The target was a bacterial DUF6855 domain-containing protein: MIQKLYTPSKRKTFHFGFSLDDEFITITTEKGYEHQYLKRALEDLYLWLWEEKQGGWVFLGSTGEENTPQPETVEAWARAKENPIGGFYGITAGRKGRFSSYIPSILEFQGFAEIENKSQNIRMRALSA

The starting binder was a nanobody: QVQLVESGGGLVQAGGSLRLSCVVSGSTFGIFMSGWYRQAPGKQRELVAAIVGDRVLKYVDSVKGRFTISKDNAKKTVYLQMNSLKPEDTADYFCNLILQRYGRTDVWGQGTQVTVSS

A model of the two together, with the target as the first chain:
Amino acid sequence: MIQKLYTPSKRKTFHFGFSLDDEFITITTEKGYEHQYLKRALEDLYLWLWEEKQGGWVFLGSTGEENTPQPETVEAWARAKENPIGGFYGITAGRKGRFSSYIPSILEFQGFAEIENKSQNIRMRALSA
Amino acid sequence: QVQLVESGGGLVQAGGSLRLSCVVSGSTFGIFMSGWYRQAPGKQRELVAAIVGDRVLKYVDSVKGRFTISKDNAKKTVYLQMNSLKPEDTADYFCNLILQRYGRTDVWGQGTQVTVSS
């Protein structure tokens, strides 16, 4: 575990690291559960927010893989057939969801995005590089 | 670690062409963004063109249609093809990589001067 961040809600922390082959992000929750996501998600999400959403605000919509995310959210995009990989960026069986609980915080930490948490609905936007 | 070496700058007459090259030495692990910036005397450094992943992200309006950014992953090289050069393009040109190897790391080259005469 090499970096600790807060979730976008600021209620929980998690650790993340990159696989040695540069292909995956490993998330470890406070309870020790692991999620893995394709590392390309960082590039693909940024491009979607910047180009398709034109740097505008997008709600996160975090939910588990068993639940249908609200349309037009980061969570919905992260499992949509129309995204660059045609499905879930999460690859851990039973834990493919909750993309928008972790990945947005990594982009913000790296300075590519801004997260707004002023109410019940958390949203993000891409920042100019 | 990672170092960037630019080449291809020089003196050229208006209307001419140059190709800038930026060779990456070291590991290419975690490259998120590749870009070319320029800085004219007395001005702020500005982004000229950038690639995120395998896609061109943007060109600054003043070079659109005249400049092309590209990369060759096998040669670990980022290019800027500059056509129809104008005196206003005179600047130091800098290659930049943004790496995601844990946190964010920005790597800059030393720059290569482009001078466009009337």

The site centered on a target helix carrying L42, E43, Y46, L47 and W50, along with nearby Q110, F112 and the chain's two ends. Numbering here is sequential along each chain, with no antibody scheme. Every structure and binding effect you will meet was computed, not observed. Each trial made one replacement in the best binder so far, the incumbent.

## Trial 1: F32G

We began in CDR1, where F32G removed a ring that lay against the target's L42, E43, Y46 and F112. In this variant, predicted binding was far weaker than in the starting design. No reliable pose emerged, probably because glycine left that largely hydrophobic patch unfilled.

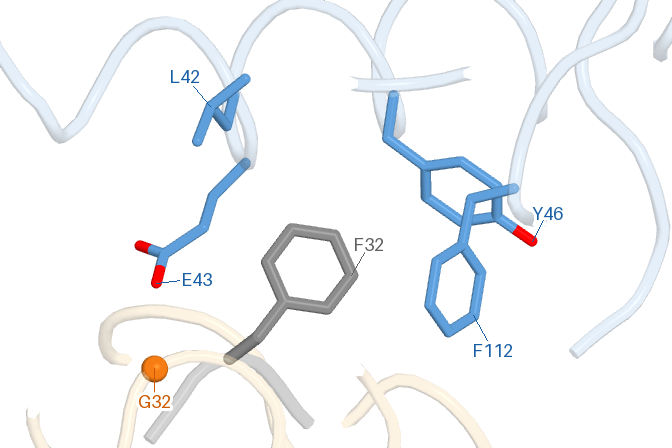
F32G is shown with the old side chain gray, the new residue orange, and target L42, E43, Y46 and F112 blue. Dashes in these pictures mark polar contacts in a single prediction; only those that persist from model to model count as bonds in the text.

## Trial 2: I98L

I98L rearranged a CDR3 side chain resting on target F112. Here the replacement sharply lowered predicted binding. The nanobody could not be placed with confidence, suggesting that shape mattered as well as greasiness.

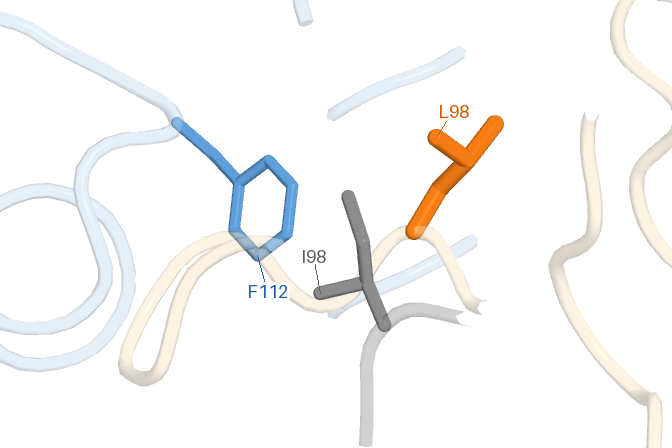
I98L is overlaid on the earlier pose beside target F112.

## Trial 3: L57I

In CDR2, L57 only grazed the target's Y46 and W50. When L57I was modeled, it appeared to impair binding. Isoleucine actually sat more snugly on both rings, and contacts were gained elsewhere, so the contacts did not explain the loss.

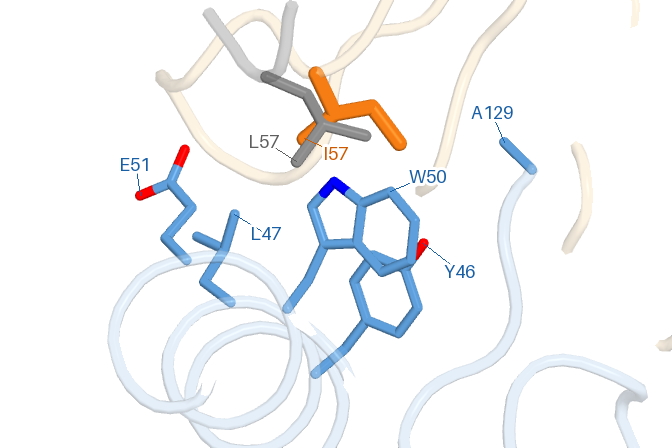
L57I is shown with target Y46, W50 and A129.

## Trial 4: L57Y

L57Y put an aromatic ring in place of that same loosely engaged leucine. The variant's predicted hold on the target was stronger, and it became the incumbent. Tyrosine lay against target Y46, W50 and A129, hydrogen bonding to Y46 and the backbone of A129. Its broad ring and polar tip probably both suited this spot.

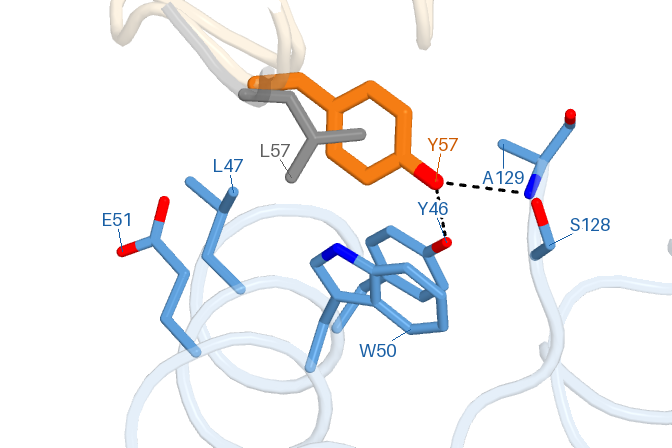
L57Y appears among target Y46, W50, S128 and A129.

## Trial 5: R104K

R104K kept the positive charge of a CDR3 residue that leaned on target F112. Here it lowered computed binding drastically. No dependable pose was found, which left the cause unclear.

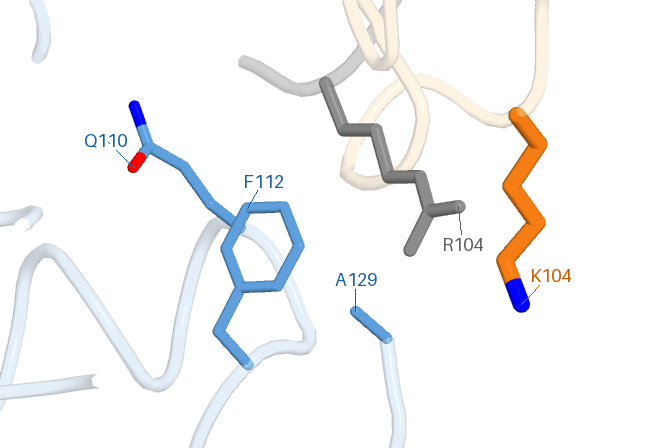
R104K is overlaid on the earlier pose near target Q110, F112 and A129.

## Trial 6: M33I

Back in CDR1, M33 touched the target's last residue, A129. The modeled replacement, M33I, appeared to weaken binding. Isoleucine met target F112 instead, perhaps because it lacked methionine's flexible reach.

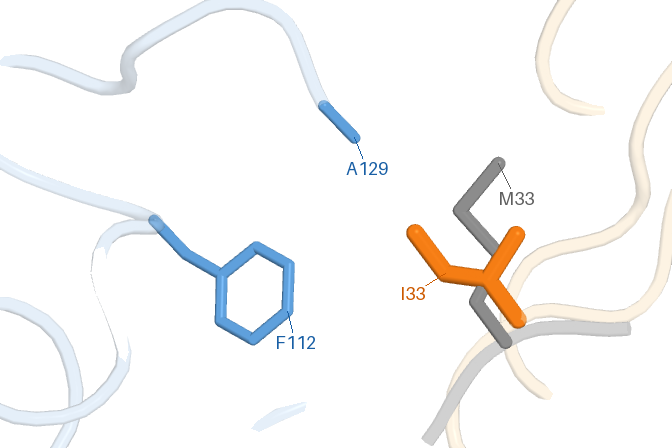
M33I is shown with target F112 and A129.

## Trial 7: R104L

R104L exchanged the arginine on target F112 for a shorter, uncharged side chain. This variant was predicted to bind far more weakly than the incumbent. It had no convincing placement, so hydrophobicity alone was apparently not enough here.

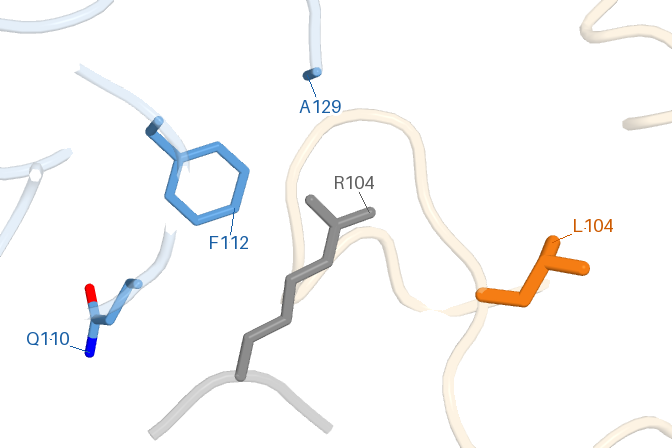
R104L is laid onto the earlier pose beside target Q110, F112 and A129.

## Trial 8: Y57R

Y57R replaced the tyrosine that engaged target Y46, W50 and A129. Here predicted binding fell steeply. The pose became uncertain, and a flexible, charged arginine plausibly could not reproduce the ring's fit.

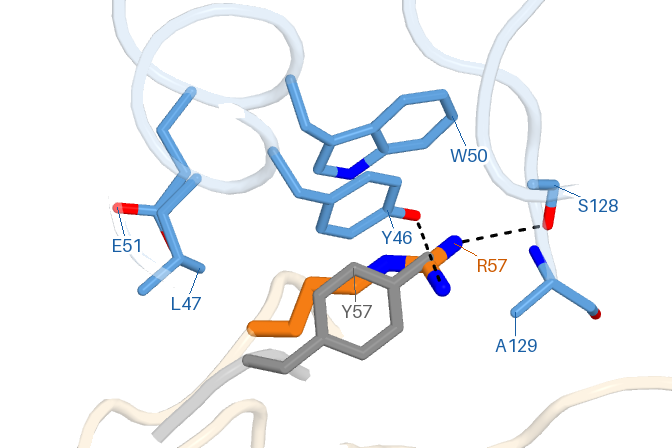
Y57R appears with target Y46, W50, S128 and A129.

## Trial 9: F32I

F32I put a branched hydrocarbon where the ring met target L42, E43, Y46 and F112. As modeled, it appeared to impair binding severely. As with glycine, no trustworthy pose remained, suggesting that this patch needed phenylalanine's size or flat face.

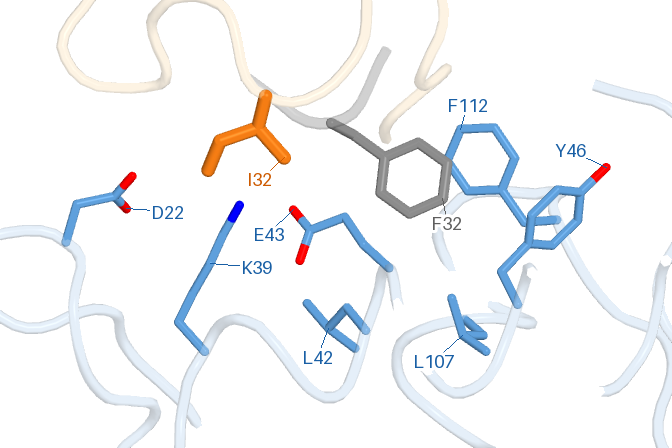
F32I is overlaid on the earlier pose among target L42, E43, Y46 and F112.

## Trial 10: Q100I

Q100I replaced a CDR3 glutamine that touched target F18, Q110 and F112 and hydrogen bonded to Q110. In this variant, predicted binding was far stronger, and it became the incumbent. Isoleucine kept only the contact with Q110, so the contacts alone did not explain the gain. Possibly a nonpolar side chain was cheaper to bury here than an amide.

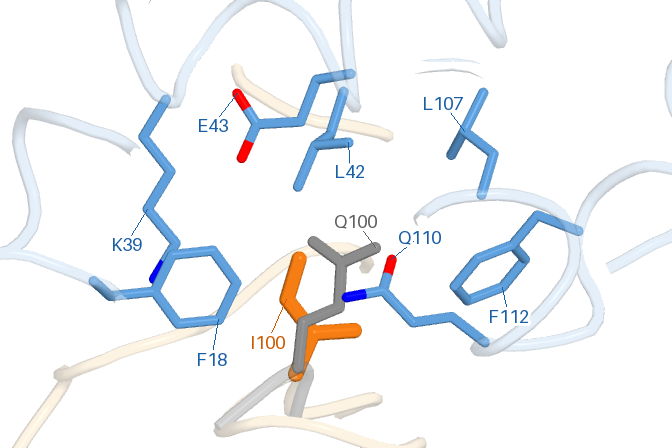
Q100I is shown with target F18, L42, Q110 and F112.

## Trial 11: G53K

G53K added a long, positive side chain where CDR2 just brushed target E43. Here the replacement lowered expected binding. Lysine reached target E43 but also R40, whose like charge may have repelled it. The binder's V52 and Y57 also lost touch with target Y46 and L47, respectively.

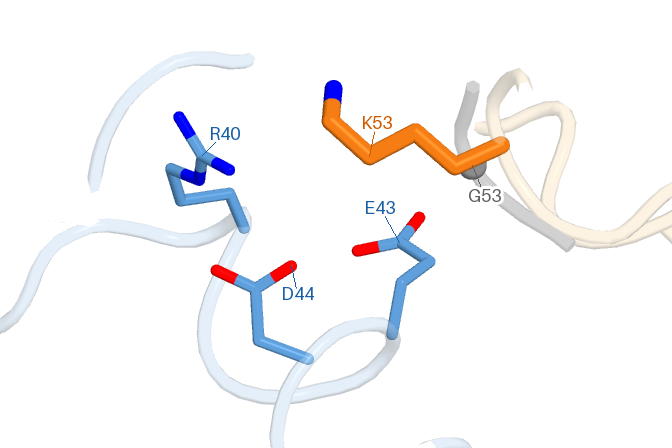
G53K appears near target R40, E43 and D44.

## Trial 12: R55E

R55E reversed the charge of a CDR2 residue lying on target L47. In the model, it appeared to impair binding. The L47 contact survived, and the binder's Y102 picked up target Q3. Glutamate may have been unwelcome near target E51, which had formed a salt bridge with R55 in the starting design.

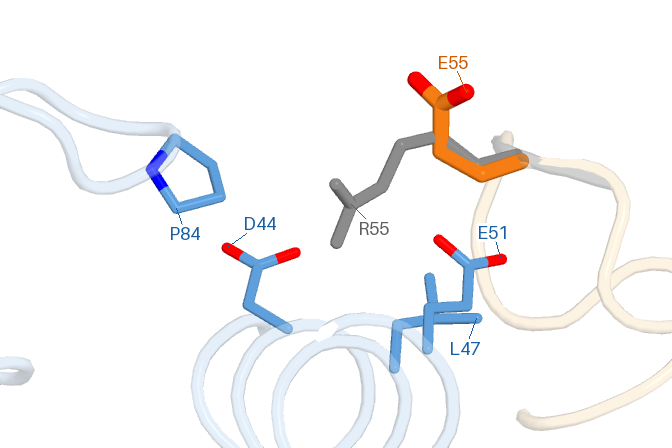
R55E is shown with target D44, L47 and E51.

## Trial 13: Y57I

Y57I removed the ring that by now touched target Y46, L47, W50 and A129. The variant's computed grip was far weaker than the incumbent's. Isoleucine held only W50, with a backbone hydrogen bond to it. Losing tyrosine's wider coverage and its bonds to Y46 and A129 was the likely cost.

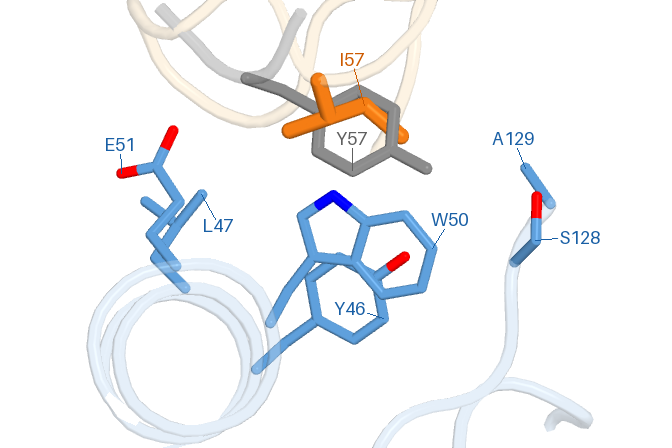
Y57I appears among target Y46, L47, W50 and A129.

## Trial 14: I100V

I100V trimmed one carbon from the side chain resting on target Q110. Here predicted binding held about steady, and the incumbent stayed. Valine touched target Q110 and F112, while the binder's F29 gained target F18. Either branched, nonpolar residue seemed to serve.

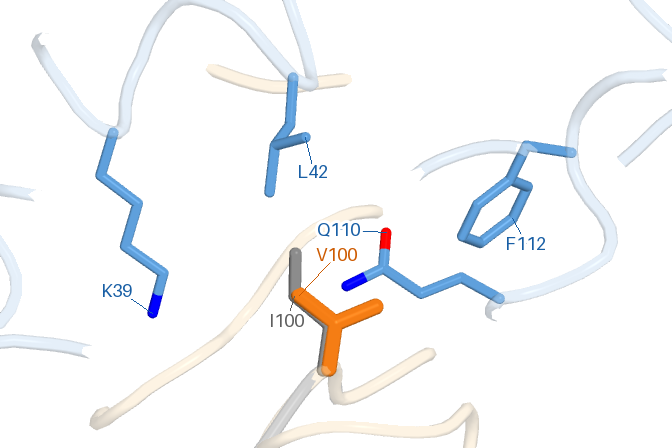
I100V is shown with target K39, L42, Q110 and F112.

## Trial 15: R104K

R104K returned, now in a binder carrying I100, with the arginine still on target F112. This time it appeared to leave modeled binding essentially unaffected, and it was not kept. Lysine preserved the F112 contact. The contrast with trial 5 suggested that tolerance here depended on the rest of CDR3.

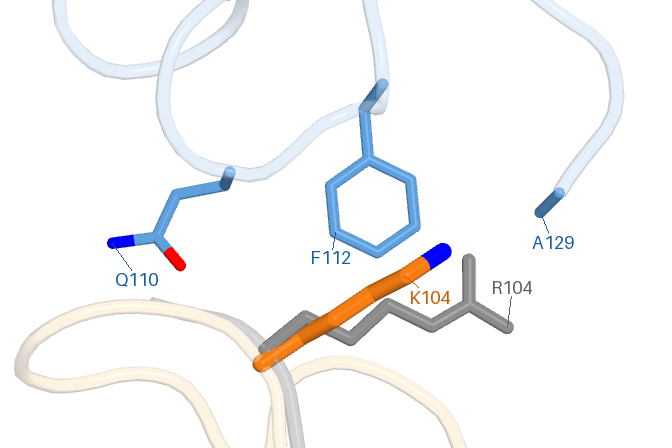
R104K appears beside target Q110, F112 and A129.

## Trial 16: Y102L

Y102L replaced a CDR3 tyrosine that touched target M1. This variant was predicted to bind more strongly, and it became the incumbent. Leucine nestled against target M1, I2, F16 and F18, and its backbone hydrogen bonded to Q110. The smaller side chain probably fitted this hydrophobic cluster better.

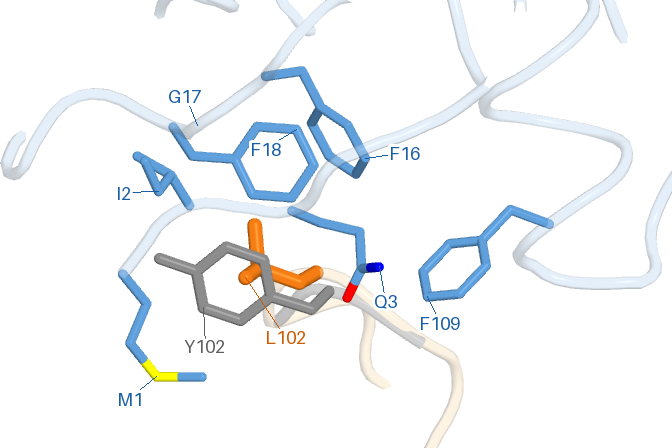
Y102L is shown with target M1, I2, F16 and F18.

## Trial 17: G103A

G103A added a methyl group where CDR3 skimmed target F109 and Q110. Here computed binding stayed roughly level, so glycine was retained. Alanine settled against F109, apparently too small a gain to matter.

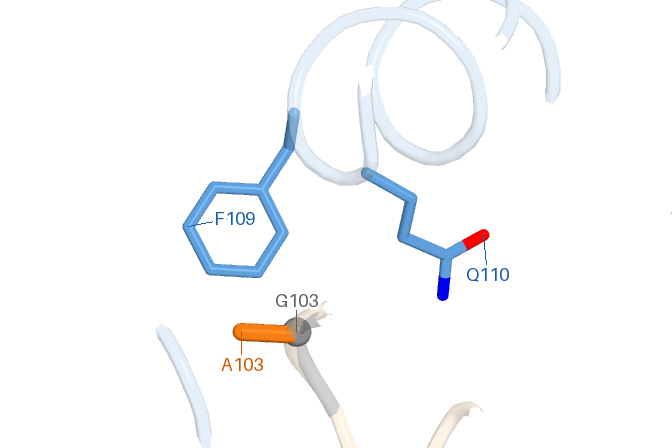
G103A appears beside target F109 and Q110.

## What the target wanted

The best design carried L57Y, Q100I and Y102L. It had a confidently modeled interface and was predicted to bind far better than the start.

Its sequence was: QVQLVESGGGLVQAGGSLRLSCVVSGSTFGIFMSGWYRQAPGKQRELVAAIVGDRVYKYVDSVKGRFTISKDNAKKTVYLQMNSLKPEDTADYFCNLILIRLGRTDVWGQGTQVTVSS

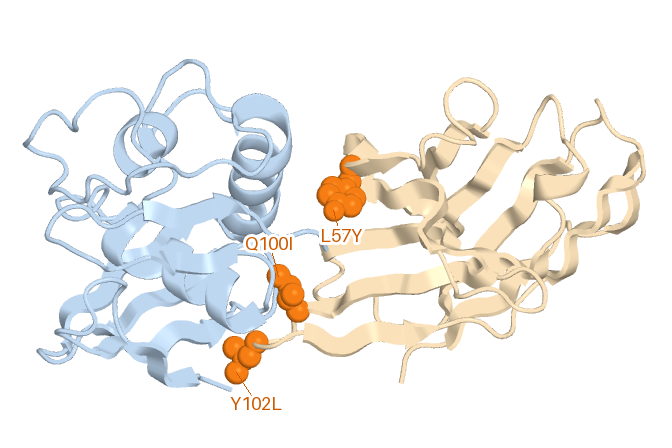
The final complex shows the target pale blue, the binder pale orange and the changed side chains as orange spheres.

So what should you take away? The predictions favored two aromatic anchors on the binder: F32 against target L42, Y46 and F112, and Y57 against target Y46 and W50, with hydrogen bonds reaching the target's C-terminus. In CDR3 they favored aliphatic side chains of particular shapes: isoleucine at 98 on target F112, isoleucine or valine at 100, and leucine at 102 in the target's N-terminal hydrophobic cluster. They also favored keeping the binder's M33 and R55, and a long, positive residue at 104, where arginine was safer than lysine.

They disfavored losing either anchor ring, placing lysine at binder position 53 near target R40, and placing glutamate at 55 near target E51. Even a replacement as mild as I98L carried a large predicted cost.